# Tuning a minibinder against bacterial sigma-E

The target is RNA polymerase sigma-E factor, a bacterial protein that directs the polymerase to particular promoters.

Target sequence: MNRSLSIPIPSQQGVVPKSGVSPEKLSNYDLILRCQAGSKPERAAFVELLKRYQSHVDRLLYHLAPDWQDRSDLSQEVWIRVYRNLQRLNDPQKFKGWLSRIITNLFYDELRKRKRVRRPLSLDNPFQTQDGEVAWDVASDDPSPDDDLATQEFYEHLREAIAELPEVFRTTIVLREIEGLAYEEIAEITGVSLGTVKSRIARARAKLQEMLQPYLAD

The site is mostly helical, with hydrophobic side chains bordered by charged and polar ones. The binder has 64 residues in three helices and initially docks mainly through helix 2.

Starting binder: SDDEEQEEAQRLIESLVEEAASGDIDSPTIAIIAELAAYRAYWHGRKISAADIRRRIDEYRRTQ

The structures and binding effects described here may be plausible, but all are computed rather than measured. Each mutant is compared with its parent, the best design so far, and mutation positions always refer to the binder.

## 1. Positions 29 and 31

Changing T to Q at position 29 and A to V at position 31 is computed to be favorable. On helix 2, T29 rests against target R205, whereas the longer Q29 hydrogen-bonds to the backbone of target A202. V31 reaches target L216, which A31 does not steadily touch, although binder I32 loses that contact. Either mutation could explain the gain, and both are carried forward.

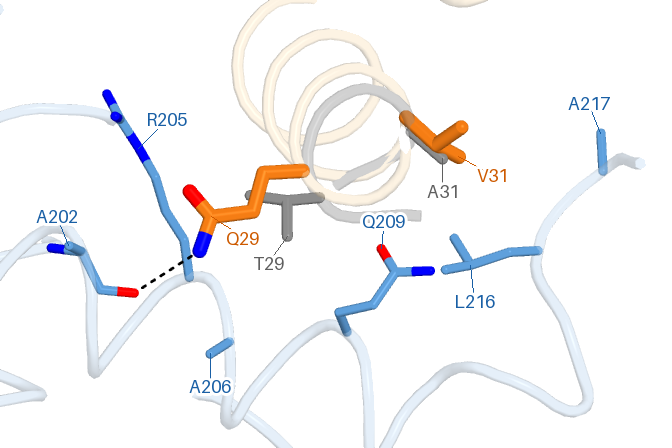
T29Q and A31V near target A202, R205 and L216, with old side chains gray, new ones orange and target residues blue. Throughout, dashed lines are the polar contacts of just the one model drawn; the discussion ignores those that don't recur across predictions.

## 2. Positions 5 and 42

With E to D at position 5 and Y to P at position 42, the mutant is expected to be a much weaker binder. In the parent, E5 on helix 1 forms a salt bridge with target K96, and Y42 lies against target Y155. The mutant cannot be placed reliably. Proline lacks a backbone NH and may disrupt helix 2, while the shorter aspartate may fall short of the lysine.

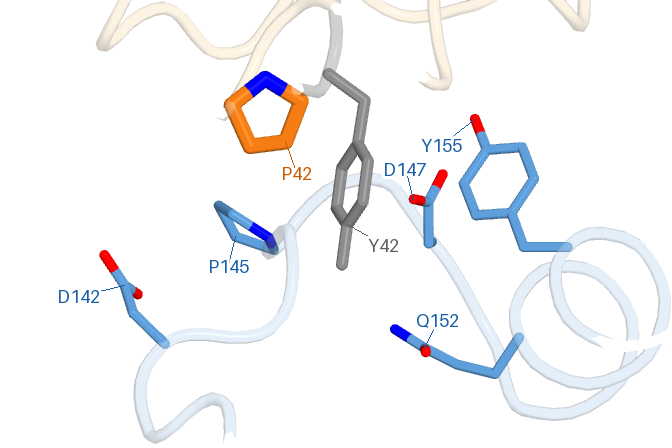
Y42P near target Q152 and Y155.

## 3. Positions 8, 31 and 38

Combining E to M at position 8, V to A at position 31 and A to L at position 38 is predicted to be very harmful. Beforehand, E8 has no steady partner, V31 touches target L216 and A38 grazes target Y155. No dependable pose emerges afterward. Leucine might be too bulky at position 38, but its effect is not isolated.

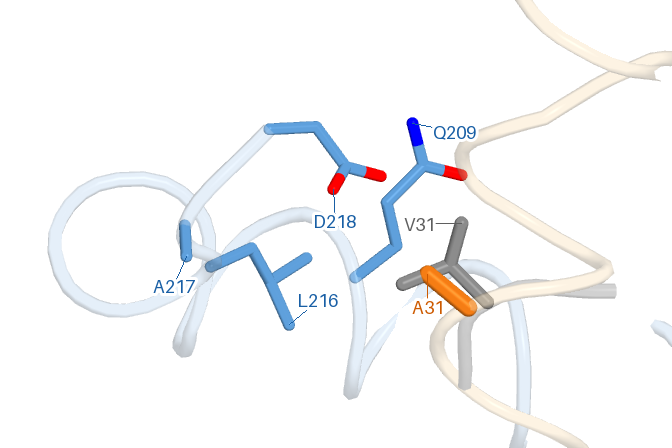
V31A near target Q209 and L216.

## 4. Positions 33 and 54

Mutating I to T at position 33 and R to K at position 54 is predicted to be harmless, with no real gain, so the parent stays. The smaller T33 only brushes target R205, and K54 on helix 3 loses faint contacts with target A217 and D218. Binder I25 now leans on target R205, perhaps offsetting these losses and others at binder Y39 and R40.

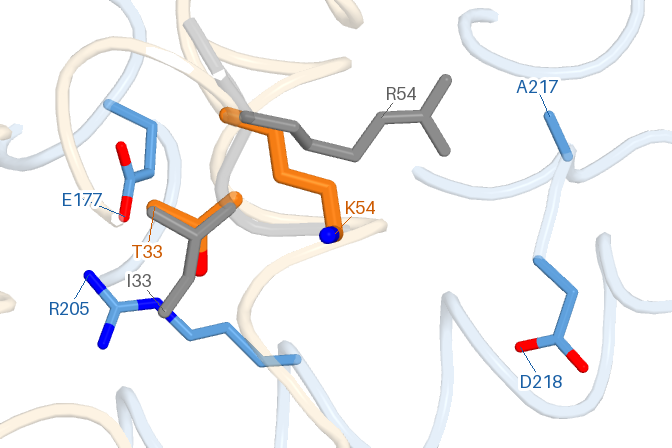
I33T and R54K with target R205, A217 and D218.

## 5. Positions 31, 36 and 47

The mutant with V to M at position 31, L to K at position 36 and K to W at position 47 underperforms badly in silico. Its placement is uncertain, so the clues come from the parent. There, V31 touches target L216, loop residue K47 pairs with target D147, and L36 nestles among target L158, I173, E177 and L208. Burying lysine in that mostly hydrophobic patch is a likely cost, though the other mutations may contribute.

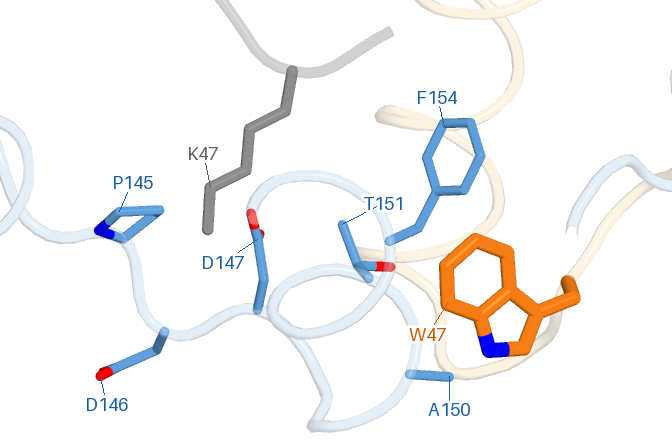
K47W laid onto the parent's pose, near target D146, D147 and F154.

## 6. Positions 8, 35 and 42

Together, E to L at position 8, E to D at position 35 and Y to R at position 42 are computed to be strongly unfavorable. E8 has no lasting contact, but E35 lies against target F154 and L216, and Y42 against target Y155. Aspartate offers less carbon chain for packing, and arginine replaces a ring with a charge. Without a trustworthy pose, both explanations are tentative.

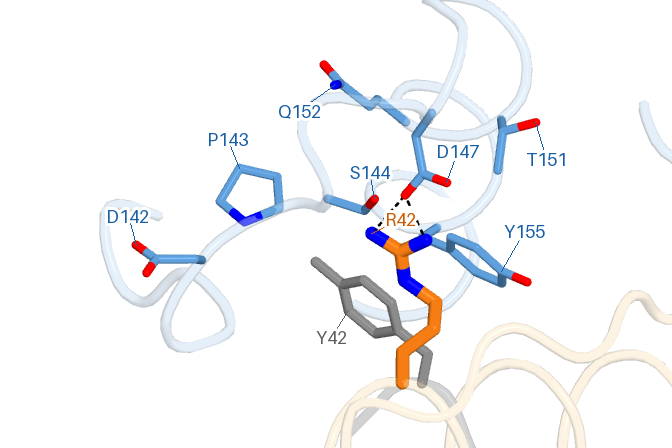
Y42R near target D147, Q152 and Y155.

## 7. Positions 40 and 47

A weaker binder is expected from R to Y at position 40 with K to F at position 47. Y40 still touches target I178 but loses arginine's hydrogen bond to its backbone. F47 trades the salt bridge with target D147 for contact with target S144. Aromatic packing apparently does not repay the lost polar interactions.

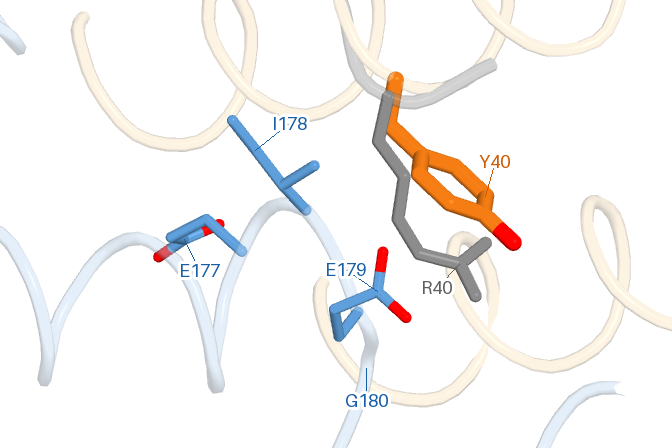
R40Y beside target E177, I178, E179 and G180.

## 8. Positions 32 and 35

Changing I to Q at position 32 and E to M at position 35 is predicted to be harmful. Q32 keeps its packing and adds hydrogen bonds to target Q209 and the R205 backbone, while M35 retains target F154 and L216. However, the binder shifts, and its E19 loses target R176, Y183 and R205. The new contacts here and elsewhere seem insufficient to compensate.

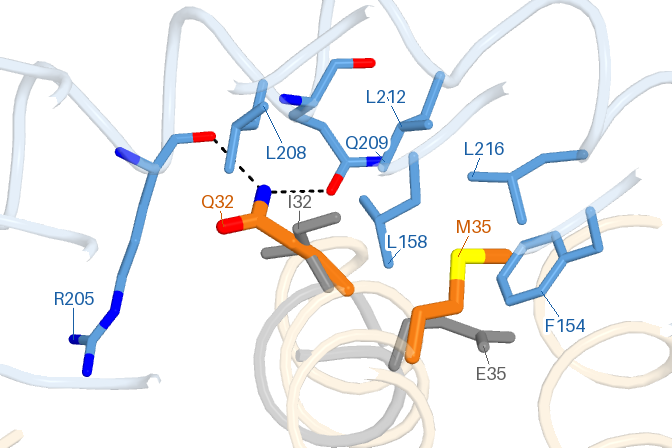
I32Q and E35M among target F154, R205, Q209 and L216.

## 9. Positions 47 and 53

The pairing of K to H at position 47 with I to V at position 53 is computed to be neutral, and is not kept. H47 gives up the salt bridge and only skims target D146 and D147, while position 53 has no steady contact either way. This suggests that the K47 salt bridge is dispensable.

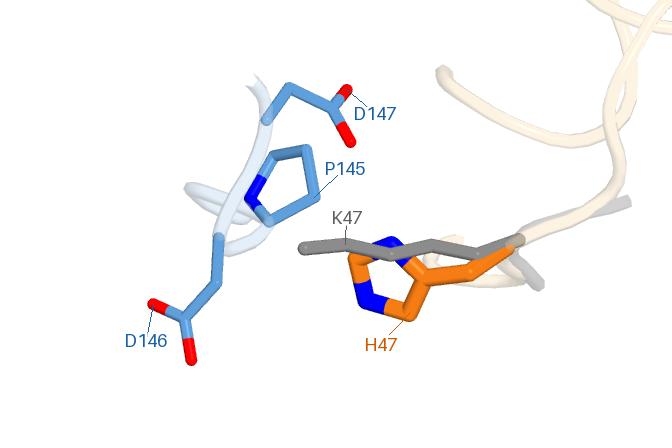
K47H near target P145, D146 and D147.

## 10. Positions 31, 42 and 56

With V to A at position 31, Y to L at position 42 and R to E at position 56, the mutant outperforms its parent in silico. A31 lets go of target L216, and L42 preserves the contact with target Y155. Where R56 has no steady partner, E56 on helix 3 forms a salt bridge with target R176, despite the like charge of target E177 nearby.

The pose shifts: binder E19 loses its polar partners, while binder V17, A21 and I32 gain target L216, A217 and L212, respectively. The charge reversal is an appealing explanation, but it is not tested alone. All three mutations enter the new parent.

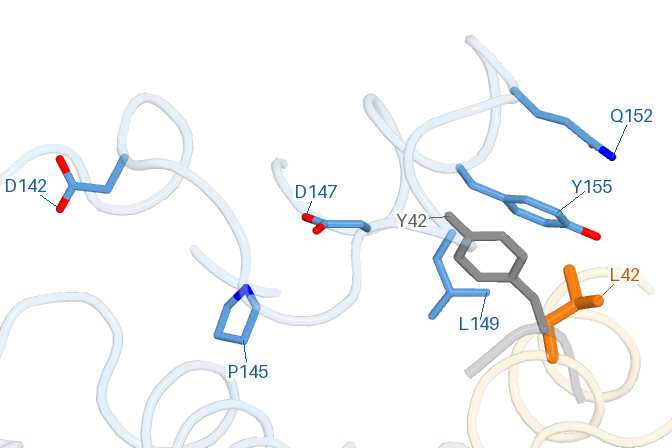
Y42L near target L149, Q152 and Y155.

## 11. Positions 14 and 47

Mutating E to L at position 14 and K to H at position 47 is computed to be unfavorable. Neither position steadily contacts the target in this parent, and H47 merely grazes target S144 and D147. The binder moves, and its V17, A21 and P28 lose their packing. Contacts at the mutated positions do not explain this.

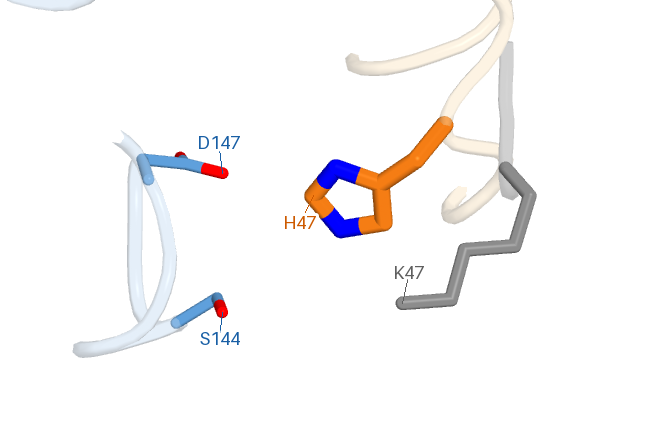
K47H with target S144 and D147.

## 12. Positions 6 and 25

Changing Q to S at position 6 and I to G at position 25 is predicted to be helpful. Neither position has a steady target contact before or after, so the effect is probably indirect. Glycine may let the loop before helix 2 settle differently: binder P28 gains target Q213, and binder Q29 hydrogen-bonds to target Q209 and the R205 backbone, while binder A21 leaves target A217. Both mutations are kept, their separate roles unresolved.

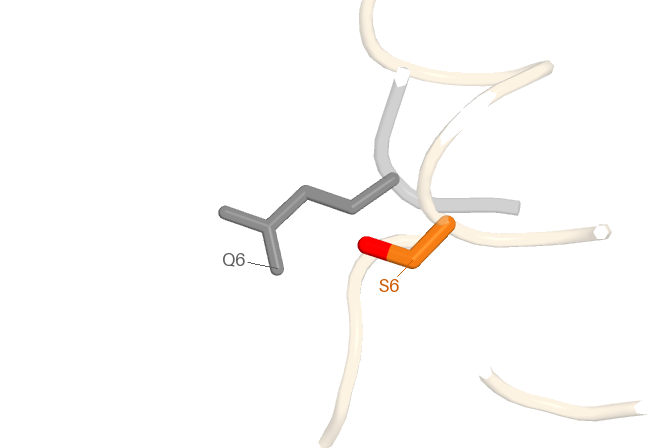
Q6S, with no target residue close enough to be drawn.

## 13. Positions 29 and 56

The mutant carrying Q to I at position 29 and E to V at position 56 is expected to be a weaker binder. I29 still touches target R205 but cannot make glutamine's side-chain hydrogen bonds, and V56 loses the salt bridge to target R176. Binder R40 gains a salt bridge with target E177, apparently too little to make up the difference.

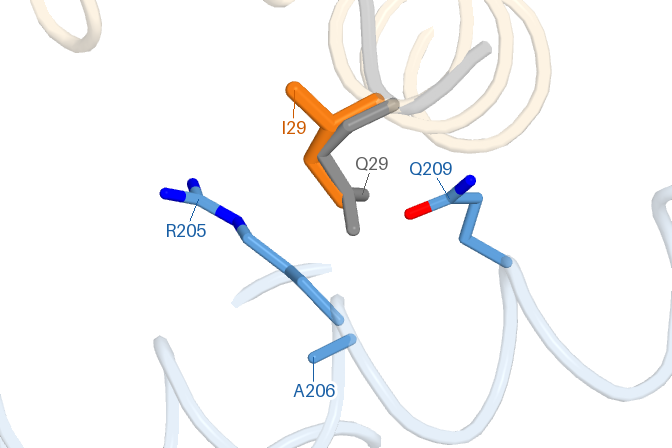
Q29I beside target R205, A206 and Q209.

## 14. Positions 32 and 40

Shortening I to A at position 32 and R to V at position 40 is computed to be highly unfavorable. In the parent, I32 meets target Q209 and L216, while R40 lies along target E177, I178 and G180 and hydrogen-bonds to the target R176 backbone. The mutant has no reliable pose, plausibly because two parts of helix 2 lose their reach at once.

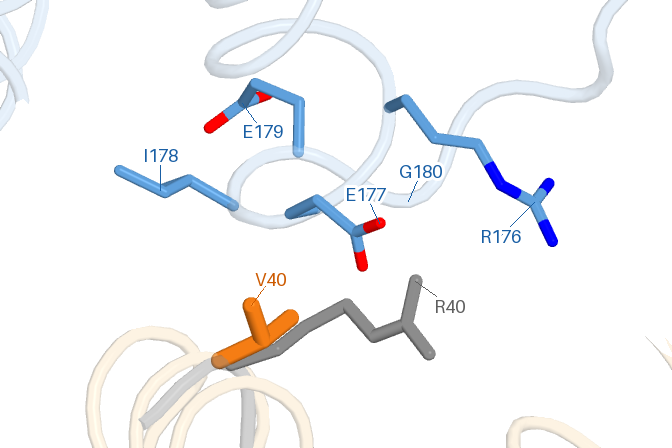
R40V laid onto the parent's pose, beside target R176 through G180.

## 15. Positions 40, 44 and 59

With R to T at position 40, H to Y at position 44 and E to D at position 59, the design greatly underperforms in silico. T40 bonds to the backbone of target E177 instead of R176. Y44 abandons histidine's bonds to the target I178 and E179 backbone and rests on target K96. D59, one carbon shorter than glutamate, loses target Y183 and R205. The pose shifts and binder E19 regains its early partners, without rescuing the mutant.

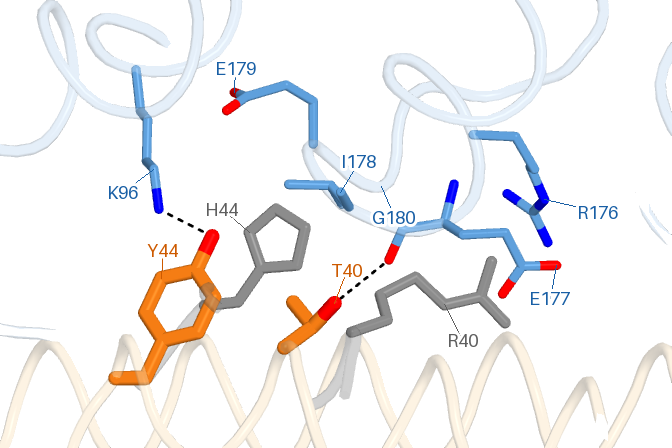
R40T and H44Y with target K96 and R176 through G180.

## 16. Positions 40 and 59

A much weaker binder is expected from R to N at position 40 plus E to I at position 59. N40 hydrogen-bonds to the target E177 and I178 backbone but lacks arginine's packing. I59 can form neither the hydrogen bond to target Y183 nor the salt bridge to target R205. Either loss could be responsible.

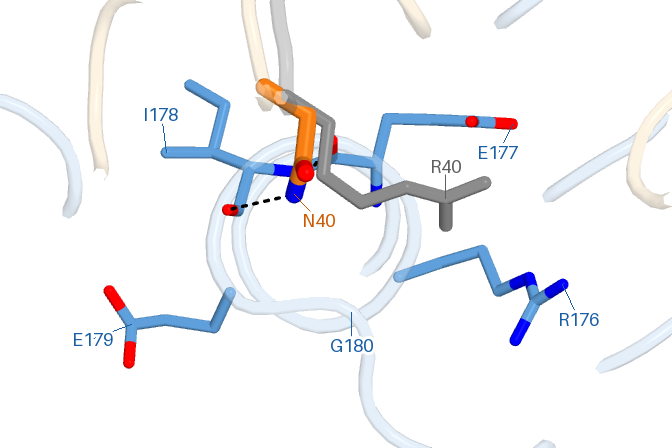
R40N near target R176, E177 and I178.

## 17. Positions 29 and 42

Changing Q to I at position 29 and L to P at position 42 is predicted to be severely harmful. I29 loses the hydrogen bonds to target R205 and Q209, and P42 leaves target Y155, just grazing target S140. Neighboring binder residues Y39 and H44 also lose contacts, consistent with proline distorting helix 2.

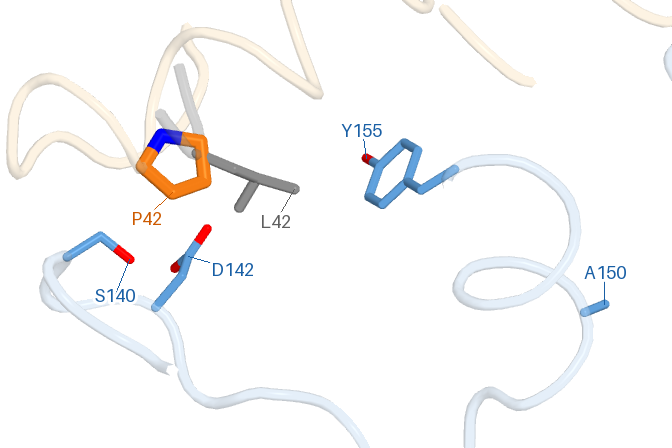
L42P near target S140 and Y155.

## What this target wants from a binder

The best design is mutant 12, which far outperforms the starting binder in silico. It carries Q6S, I25G, T29Q, Y42L and R56E, with position 31 back at alanine.

Final binder: SDDEESEEAQRLIESLVEEAASGDGDSPQIAIIAELAAYRALWHGRKISAADIRREIDEYRRTQ

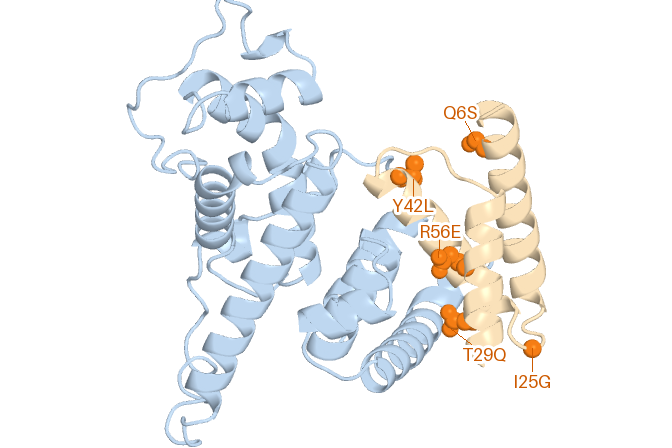
The final complex, with the target pale blue, the binder pale orange and side chains that differ from the start as orange spheres.

The predictions favor an intact helix 2 with hydrophobic side chains at I32, L36 and L42, facing target L216, L158 and Y155, respectively. Binder Y39 and W43 add broad aromatic contacts around target R59, H63 and I178, although no mutation tests them.

Around that core, the favored design uses polar side chains with enough reach. Binder Q29 bonds to target Q209 and the R205 backbone, while binder R40 and H44 engage the target backbone at R176, I178 and E179. On helix 3, E56 and E59 complement target R176 and R205. Small residues at positions 6 and 25 are favored as a pair, probably indirectly.

The predictions argue against proline at position 42, lysine at position 36, a small or polar residue at position 32, replacing R40, shortening E59, and hydrophobic substitutes at positions 29, 56 and 59. Every mutant combines mutations, so these preferences for individual positions remain inferences.